# Nanobody designs against a Campylobacteraceae beta-lactamase

Target beta-lactamase sequence: MKKITKILVFSIPIFFLGCTAQNQGVKPSATTQSGKQDSQIVQKATTNLAQICDGLSIADCAYKGDKFYNQGDFRSAIYAYDTNCARQDVNSCLKMAKMFEKGEGVSVSKAAALDIYERACYSGNTPSCKDMQRLQK

Starting nanobody, the first parent sequence (numbered sequentially, like the target): QVQLQESGGGLVQAGGSLRLSCAASGTTSVIILTGWYRQAPGKEREFVATIEDDGSTDYADSVKGRFTISRDNAKNTVYLQMNSLKPEDTAVYYCAVASLGFGTKEYWGQGTQVTVSS

Predicted structure:
């Protein structure tokens, strides 16, 4: 999770968006083609936070997120919870919302937390309705 | 849904300065990383600089000491101050962000042209 990783997290979109999709005279797509394979491997390794739960069930990803959280690795934890939240695991969404409120692994965003609580409340999660109301005041 | 608007590009003589701006709008998502990337004609897009939501920064070796990335949270805007510009800095400069909230998402601006004449 060091600064080197930050550079490579953003490099992946550029490479995938501009170079590989069009075969646009960018040499990595046409060169040895082993070279293109090497670039993808490096980019995947450096975006591991976005892929922290690849191949894991929702339960295993939640366990992994909880382990990171309990160790104080909030950046890894919030990526795991966000991955599960994208898979509609409400508990992981709510854990991420609390991290948005506290600024754990990210800067504080009560607006982002509120958005999560609103969606959960309207989907029948009663405790989230209280958190929603609390942030609306 | 993050929308990004770059501005501040233009034509400048070598040794000059420009400041690029990236204004983000339209989101309740949490932006965790903002970056600048550039693409010269016939070349691959390359990393220039990033700033995390905690203020940590990183730079490509080719721009260290000349470029500075910064953020104004009140305006939801990230800046790239480019000093001591060289003809080799000529490129389209792109702003990109990564956000969290129902999955990690990446958003890109349309780019702004920077041309450095010798």
């Amino acid at each position: 999770m060091k600064k080197i990783t930050k550079i490579l997290v953003f490099s992946i979109p550029i490479f995938f968006l501009g170079c590989t999709a069009q075969n646009q005279g960018v040499k990595p797509s046409a060169t040895t083609q082993s070279g293109k394979q090497d670039s993808q491997i490096v980019q995947k390794a450096t975006t591991n936070l976005a892929q922290i739960c690849d191949g894991l069930s929702i339960a295993d990803c939640a366990y992994k997120g909880d382990k990171f959280y309990n160790q104080g690795d909030f950046r890894s934890a919030i990526y795991a919870y966000d991955t599960n939240c994208a898979r509609q695991d409400v508990n992981s969404c709510l854990k991420m919302a609390k991290m948005f409120e506290k600024g754990e692994g990210v800067s504080v965003s009560k607006a982002a937390a509120l958005d999560i609580y609103e969606r959960a409340c309207y989907s029948g999660n009663t405790p989230s309705c209280k958190d929603m109301q609390r942030l609306q005041k | 849904q993050v929308q990004l608007q770059e501005s501040g590009g233009g034509l400048v003589q070598a040794g000059g300065s420009l400041r690029l701006s990236c204004a983000a709008s339209g989101t309740t998502s949490v932006i965790i990383l903002t970056g600048w990337y550039r693409q010269a004609p016939g070349k691959e897009r390359e990393f220039v600089a990033t700033i995390e939501d905690d203020g940590s920064t990183d730079y490509a070796d080719s721009v260290k000491g000349r470029f500075t990335i910064s953020r104004d949270n009140a305006k939801n805007t990230v800046y790239l101050q480019m000093n001591s510009l060289k003809p080799e800095d000529t490129a389209v400069y792109y702003c990109a962000v990564a956000s969290l909230g129902f999955g990690t998402k990446e958003y890109w601006g349309q780019g702004t042209q920077v041309t450095v004449s010798s």

All structures and outcomes here are computed predictions, and none has been tested by experiment.

Design 1. What happens when the nanobody takes the mutations T34L/D58Y/G103S? Result: The calculation strongly disfavors them, and the parent sequence stays. In the parent, G103 in CDR3 hydrogen-bonds through its backbone to target D82, D58 in CDR2 only grazes target K3 and I4, and T34 in CDR1 has no lasting contact. The variant cannot be placed reliably, so no new contacts are available to explain the loss.

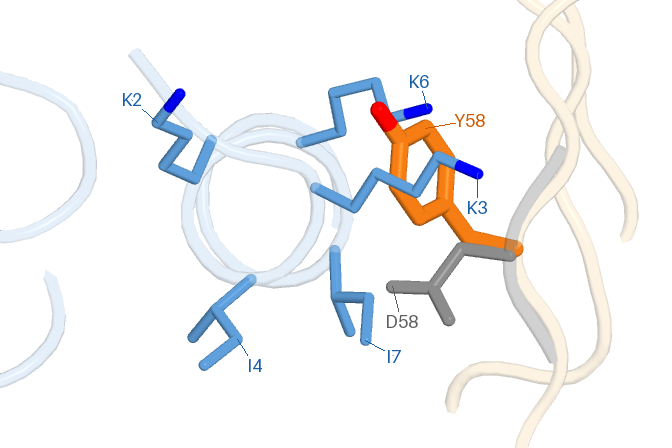
D58Y near target K3, I4 and K6, with the variant laid onto the parent's pose, the old side chain gray, the new one orange and target residues blue. These views use one predicted model apiece and draw its polar contacts as dashes; the text counts only contacts that most of the models share.

Design 2. How does D58N/A96F/E106D compare with the parent sequence? Result: It is predicted to destabilize the complex and is dropped. D58 and the CDR3 residue E106 lose their faint contacts, the latter with target V9, and position 96 in CDR3 engages the target as neither alanine nor phenylalanine. The nanobody shifts and its L33 leaves target K6, so the cost may be indirect.

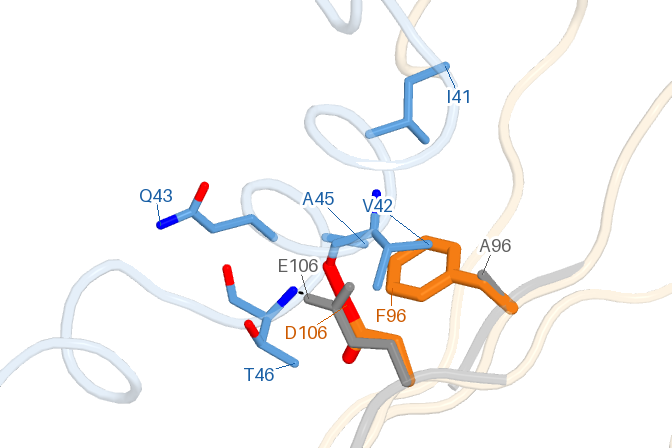
E106D and A96F with target I41, V42 and T46, the parent laid onto the new pose.

Design 3. What is the effect of V30I/S99A/K105Q? Result: These mutations are computed to be unfavorable and are not kept. In CDR1, I30 retains valine's contacts with target F100 and V106 and adds S109 and A112. However, the pose moves, separating nanobody L33 and E52 from target K6 and breaking the E52 salt bridge to it, which may outweigh the added packing. CDR3 positions 99 and 105 form no steady contact before or after.

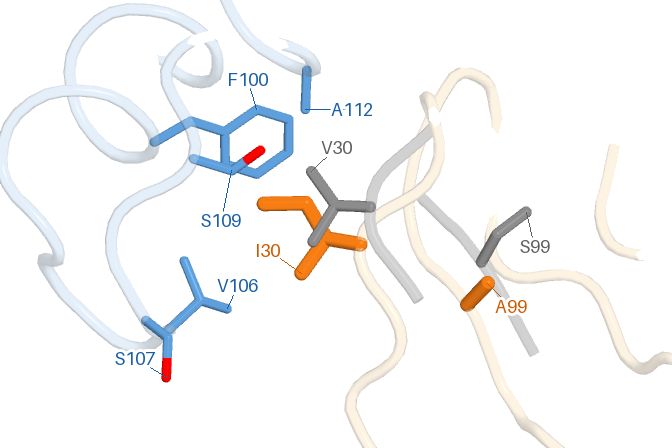
V30I and S99A with target F100, V106, S109 and A112.

Design 4. Does L33G/G35Q/D53P help or hurt? Result: It is predicted to be very harmful, so the parent sequence stands. No dependable pose emerges. The parent's D53, in CDR2, forms a salt bridge with target R75, lies against V106 and hydrogen-bonds with S107. Proline has neither the charge nor a backbone NH, a plausible cause. But the CDR1 mutations also remove the L33 side chain that rests on target K6 and enlarge G35, which has no steady target contact.

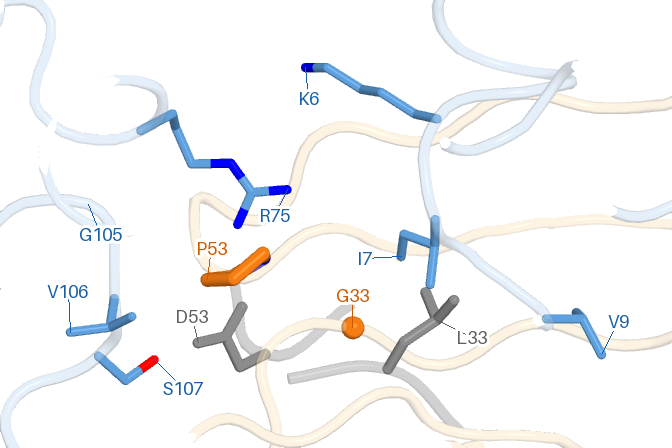
D53P and L33G with target K6, R75, V106 and S107.

Design 5. What follows from the CDR3 pair G101L/E106R? Result: Binding is predicted to be severely impaired, and the pair is discarded. L101 keeps glycine's backbone hydrogen bond to target D82 and adds contact with I116. Where E106 merely brushed target V9, R106 meets I41 and V42 and forms a salt bridge with D38. These apparent gains come in a different pose and do not account for the outcome.

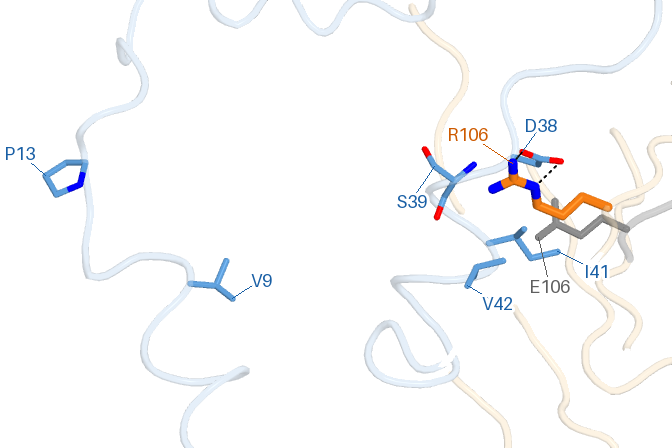
E106R with target D38, I41 and V42.

Design 6. How does the nanobody fare with A98E/T104M, both in CDR3? Result: The pair is predicted to stabilize the complex and becomes the parent sequence. A98 had no steady partner, whereas E98 reaches target T46 and hydrogen-bonds to Y79, whose hydroxyl suits a carboxylate. M104 keeps the backbone bond to target D82 but gives up threonine's packing against Y79, and in the shifted pose nanobody E52 leaves target K6. The new hydrogen bond may drive the gain, though neither mutation is tested alone.

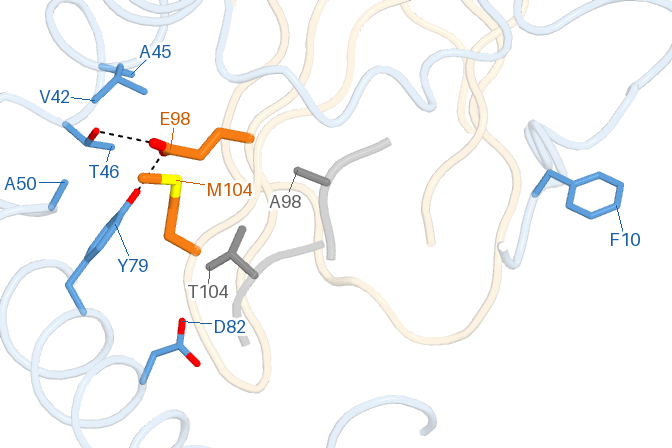
T104M and A98E with target T46, Y79 and D82.

Design 7. What does G101L/F102P do at the center of CDR3? Result: It is computed to be highly unfavorable and is not adopted. The model finds no trustworthy pose. In the parent, both residues hydrogen-bond to target D82 through their backbones, and the F102 ring lies against C85, I116 and R119. Proline removes that ring and cannot donate a backbone hydrogen bond, making it the likelier culprit.

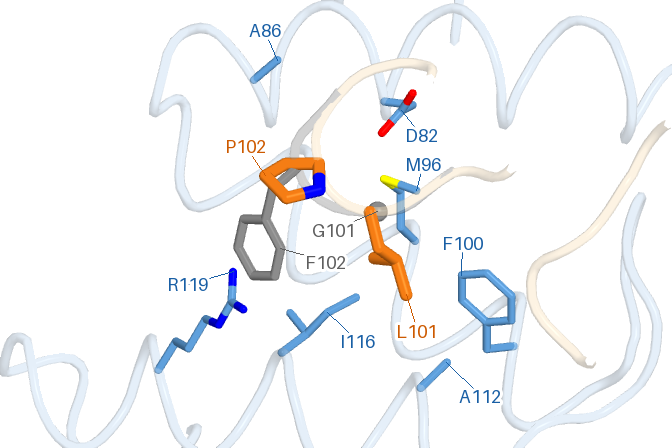
F102P and G101L with target D82, I116 and R119.

Design 8. What is the outcome of I32S/D58G/V97I? Result: The set is heavily disfavored by the calculation, leaving the parent sequence in place. In CDR1, I32 packs against target Y79 and V106, and S32 trades this for a hydrogen bond to Y79 and a backbone bond to R75. As the pose shifts, nanobody D53 loses its salt bridge to target R75 and its backbone bond to S107. The new polar contacts seem a poor exchange. Positions 58 and 97 have no steady target partner either way.

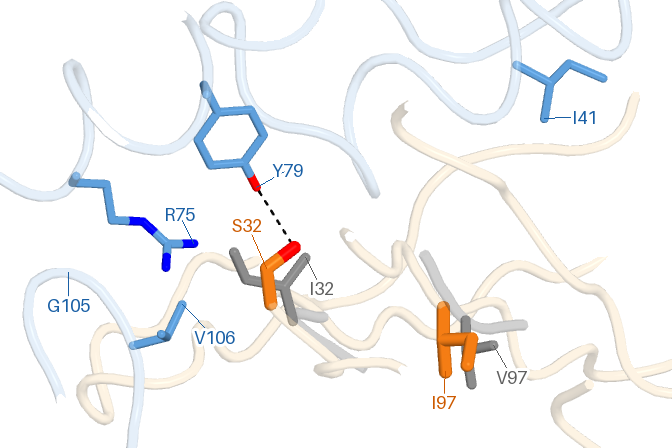
I32S and V97I with target R75, Y79 and V106.

Design 9. How do the larger side chains of V30W/E98Y/G103K fare? Result: They are predicted to destabilize the complex greatly and are set aside. W30 leaves valine's place on target F100 and V106 for A112, D115 and I116. Y98 lies against target A50 and Y79 but lacks glutamate's hydrogen bond. K103 only skims target A86, and nanobody positions 102 and 103 both lose their backbone bonds to D82. A new salt bridge from nanobody K105 to that aspartate apparently cannot compensate.

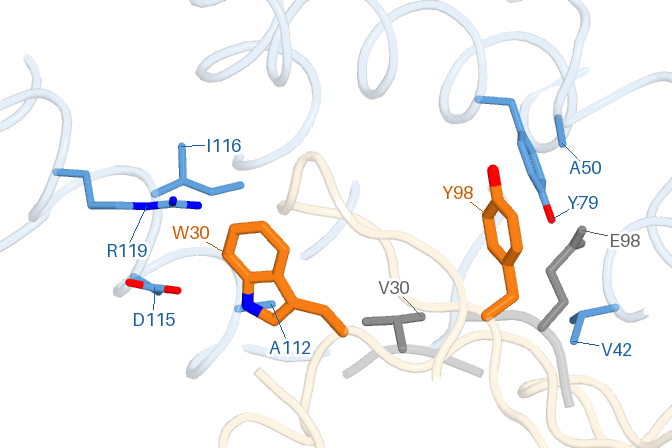
V30W and E98Y with target A50, Y79, A112 and I116.

Design 10. What comes of T28D/A96M/G103P? Result: The prediction is a large impairment of binding, so the parent sequence is retained. The variant has no reliable placement. Proline at 103 cannot donate glycine's backbone hydrogen bond to target D82, which may be the main problem. T28D also puts a charge where CDR1 rested on nonpolar target A111, while the original A96 has no steady target contact to lose.

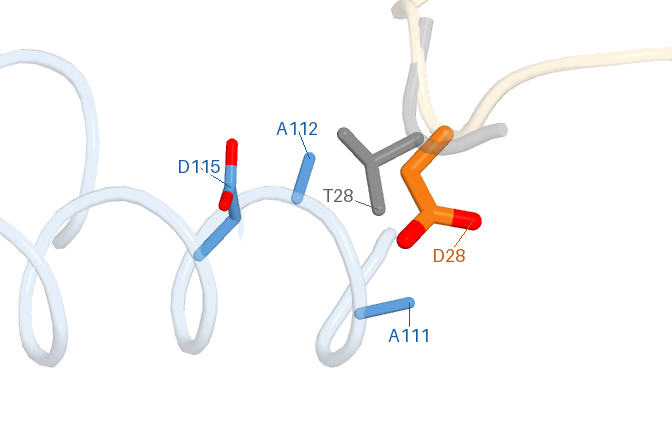
T28D near target A111, A112 and D115, with the variant laid onto the parent's pose.

Design 11. Is L33N/D53S/D58W helpful or harmful? Result: It is predicted to be markedly harmful and is not carried forward. S53 keeps a backbone bond to target S107 but loses aspartate's other contacts, including the R75 salt bridge. The nanobody adopts a different pose, in which position 58, previously unengaged, lays its tryptophan against target V42. Position 33 makes only glancing contacts before and after. As in design 4, losing the negative charge at 53 is a plausible contributor.

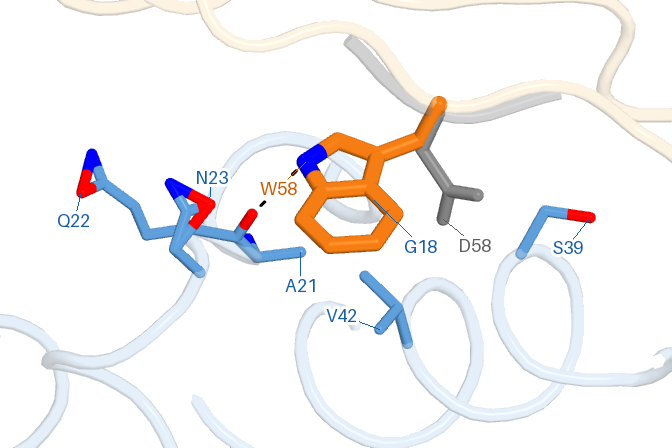
D58W with target Q22, S39 and V42, the parent laid onto the new pose.

Design 12. What does the calculation make of I32R/G103V/E106K? Result: It strongly disfavors the combination, and the parent sequence is unchanged. With no credible pose, the cause is uncertain. Arginine replaces the nonpolar I32 that lay against target Y79 and V106, bringing positive charge near R75. Valine may constrain the backbone with which G103 bonds to target D82, and E106K reverses the charge of a residue that touched target V42.

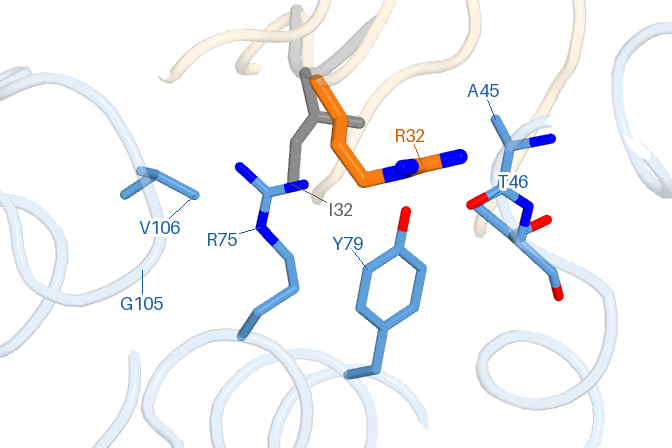
I32R near target R75, Y79 and V106, with the variant laid onto the parent's pose.

Design 13. What happens when two leucines become aromatic in L33F/L100F? Result: The complex is predicted to be much less stable, and both leucines stay. The new ring at CDR3 position 100 keeps contact with target I78, Y79 and D82 and also reaches the target's own F100 and V106. Meanwhile, nanobody I32 loses target V106, and D53 loses a hydrogen bond to the S107 backbone, suggesting that the ring crowds neighboring loops. Position 33 only swaps a faint contact with target A45 for one with T46.

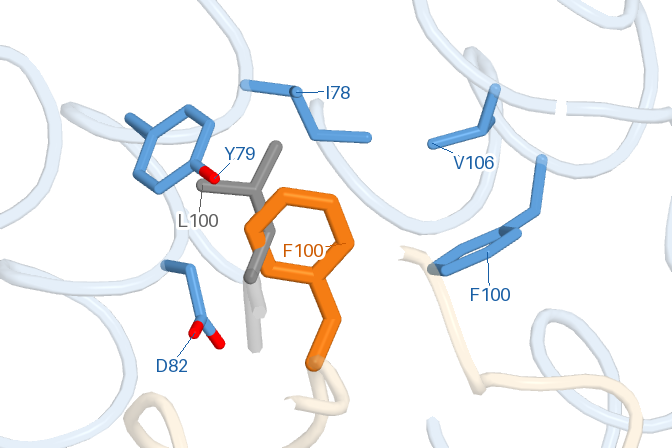
Nanobody L100F with target I78, Y79, D82, F100 and V106.

Design 14. How does V30T/G101M affect the complex? Result: The pair is computed to be unfavorable and is dropped. M101 preserves the backbone bond to target D82 and adds packing against M96, A112, D115 and I116. The more polar T30 keeps target F100 but loses V106. In the shifted pose, nanobody I32 also leaves target V106 and F102 leaves I116, so the added contacts may come at the expense of existing ones.

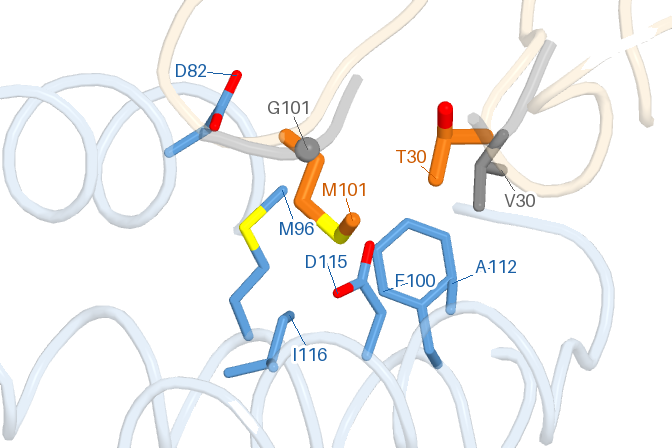
G101M and V30T with target M96, F100, A112 and I116, the parent laid onto the new pose.

Design 15. What is the effect of I32V/T50D/F102Y? Result: It is predicted to improve binding and becomes the parent sequence. Y102 keeps phenylalanine's backbone bond to target D82 and its contacts with C85, I116 and R119, and adds C93. With the pose shifted, V32 keeps target V106 and exchanges Y79 for packing and a backbone hydrogen bond with R75. CDR2 position 50 has no steady contact in either form. The conservative changes at 32 and 102 may refine the fit, but their shares cannot be separated.

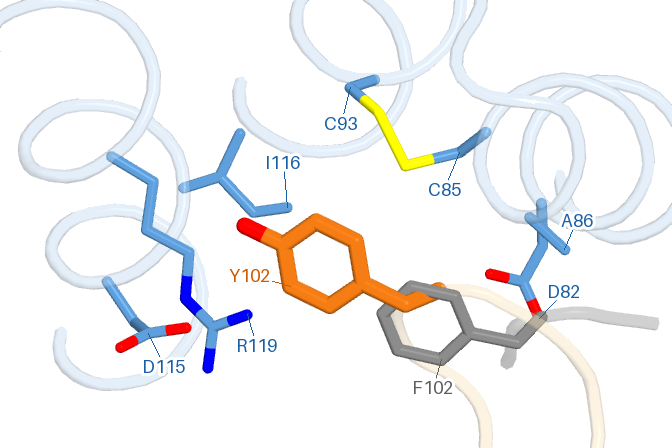
F102Y with target D82, C85, C93, I116 and R119.

Design 16. How does L33I/G101L/M104P compare with the parent sequence? Result: The calculation favors it, and it is carried forward as the parent. L101 keeps the backbone bond to target D82 and adds nonpolar contact with A112 and I116. P104 gives up methionine's backbone bond to D82 but nestles against target A50, Y79 and D82, and it may stiffen the loop. Previously unengaged, position 33 now just brushes target Y79. The pose shifts, and nanobody Y102 loses target C93 but hydrogen-bonds to R119. G101L also appears in designs 5 and 7, so its companions or the different parent probably explain those losses.

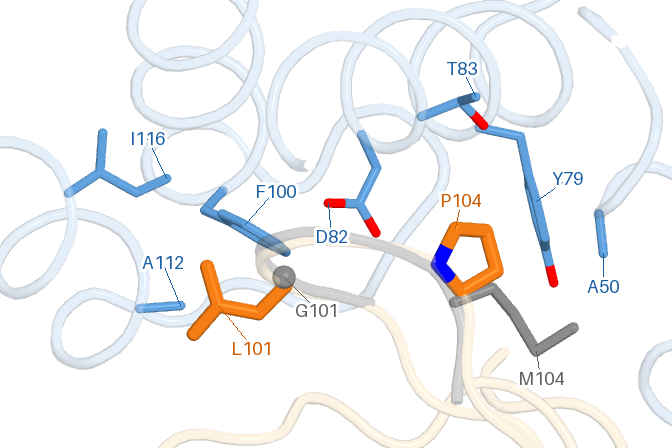
M104P and G101L with target A50, Y79, D82, A112 and I116.

Design 17. What follows from E98G/G103K? Result: The pair is predicted to be very harmful and is discarded. No reliable pose is found. Glycine at 98 removes the side chain that lay against target Y79 and hydrogen-bonded to it. Lysine at 103 may disturb the backbone bond to target D82, which is lost in design 9 with the same substitution. Either could be responsible.

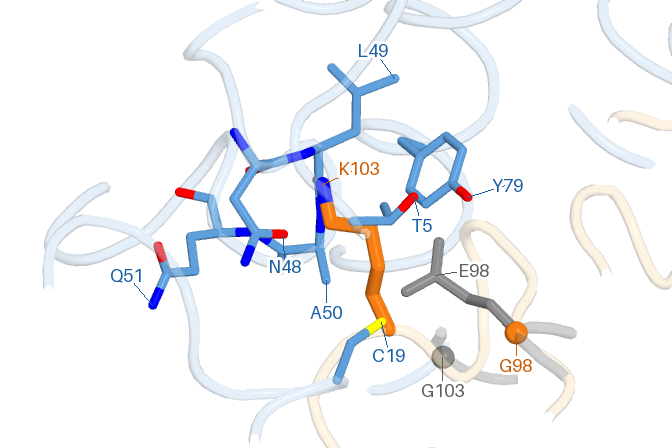
E98G and G103K near target L49, A50 and Y79, with the variant laid onto the parent's pose.

Design 18. How does the nanobody fare with V32W/E98Y/L101V? Result: The mutations are computed to be strongly unfavorable and are not kept. W32 spreads over target L49, R75, I78, Y79 and V106, replacing valine's backbone bond to R75 with a bond to the G105 backbone. Y98 loses glutamate's hold on target Y79. V101 keeps target D82 and I116 but trades A112 for F100. In the shifted pose, nanobody D50 replaces D53 in pairing with target R75, L100 leaves target Y79, and P104 leaves A50. The bulky tryptophan may displace better contacts than it makes.

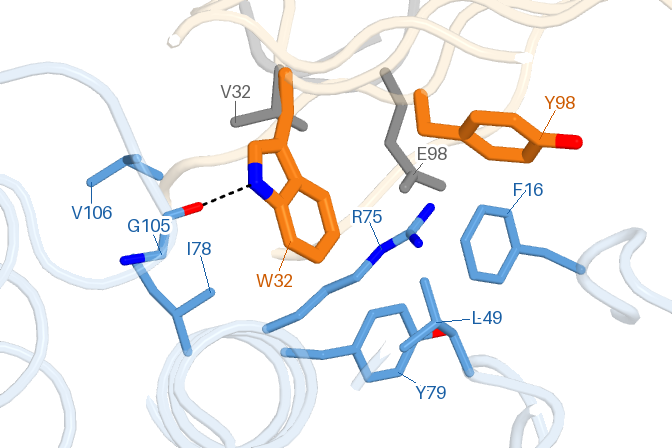
V32W and E98Y with target L49, R75, I78, Y79 and V106.

The best overall is design 16, which has a confidently modelled interface and is predicted to bind far better than the starting nanobody. It carries I32V/L33I/T50D/A98E/G101L/F102Y/T104P.

Final sequence: QVQLQESGGGLVQAGGSLRLSCAASGTTSVIVITGWYRQAPGKEREFVADIEDDGSTDYADSVKGRFTISRDNAKNTVYLQMNSLKPEDTAVYYCAVESLLYGPKEYWGQGTQVTVSS

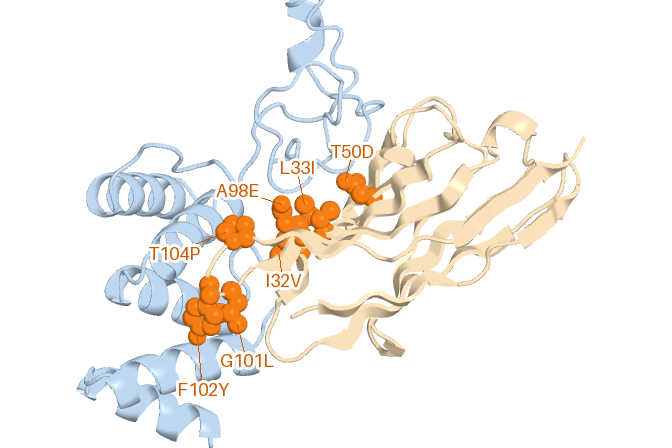
The whole final complex, with the target pale blue, the nanobody pale orange and side chains that differ from the start as orange spheres.

What does this target want from a binder? Mutations always come in groups here, so preferences at single positions are inferences. The predictions favor a CDR3 whose backbone at 101 to 103 hydrogen-bonds to target D82, with glycine at 103. Around it, they favor leucine at 100 against target I78 and Y79, leucine at 101 against A112 and I116, and proline at 104 against A50 and Y79. Position 102 suits an aromatic ring across target C85 and I116, with tyrosine also hydrogen-bonding to D115 and R119 in the final model. Glutamate at 98 supplies a hydrogen bond to target Y79.

Outside CDR3, the predictions favor acidic residues at 52 and 53 facing target R75, with D53 also bonding to the S107 backbone. Compact valines suit 30 and 32, against target F100 and R75 respectively. In the final model, nanobody T28 also rests on target D115, and D58 forms a salt bridge with K44.

The calculation disfavors every tested design that replaces G103, D53 or E98, puts proline at 102, or brings an aromatic ring to 30, 32 or 100. Extra contacts tend not to be favored when they displace the established ones with target R75, Y79 and D82.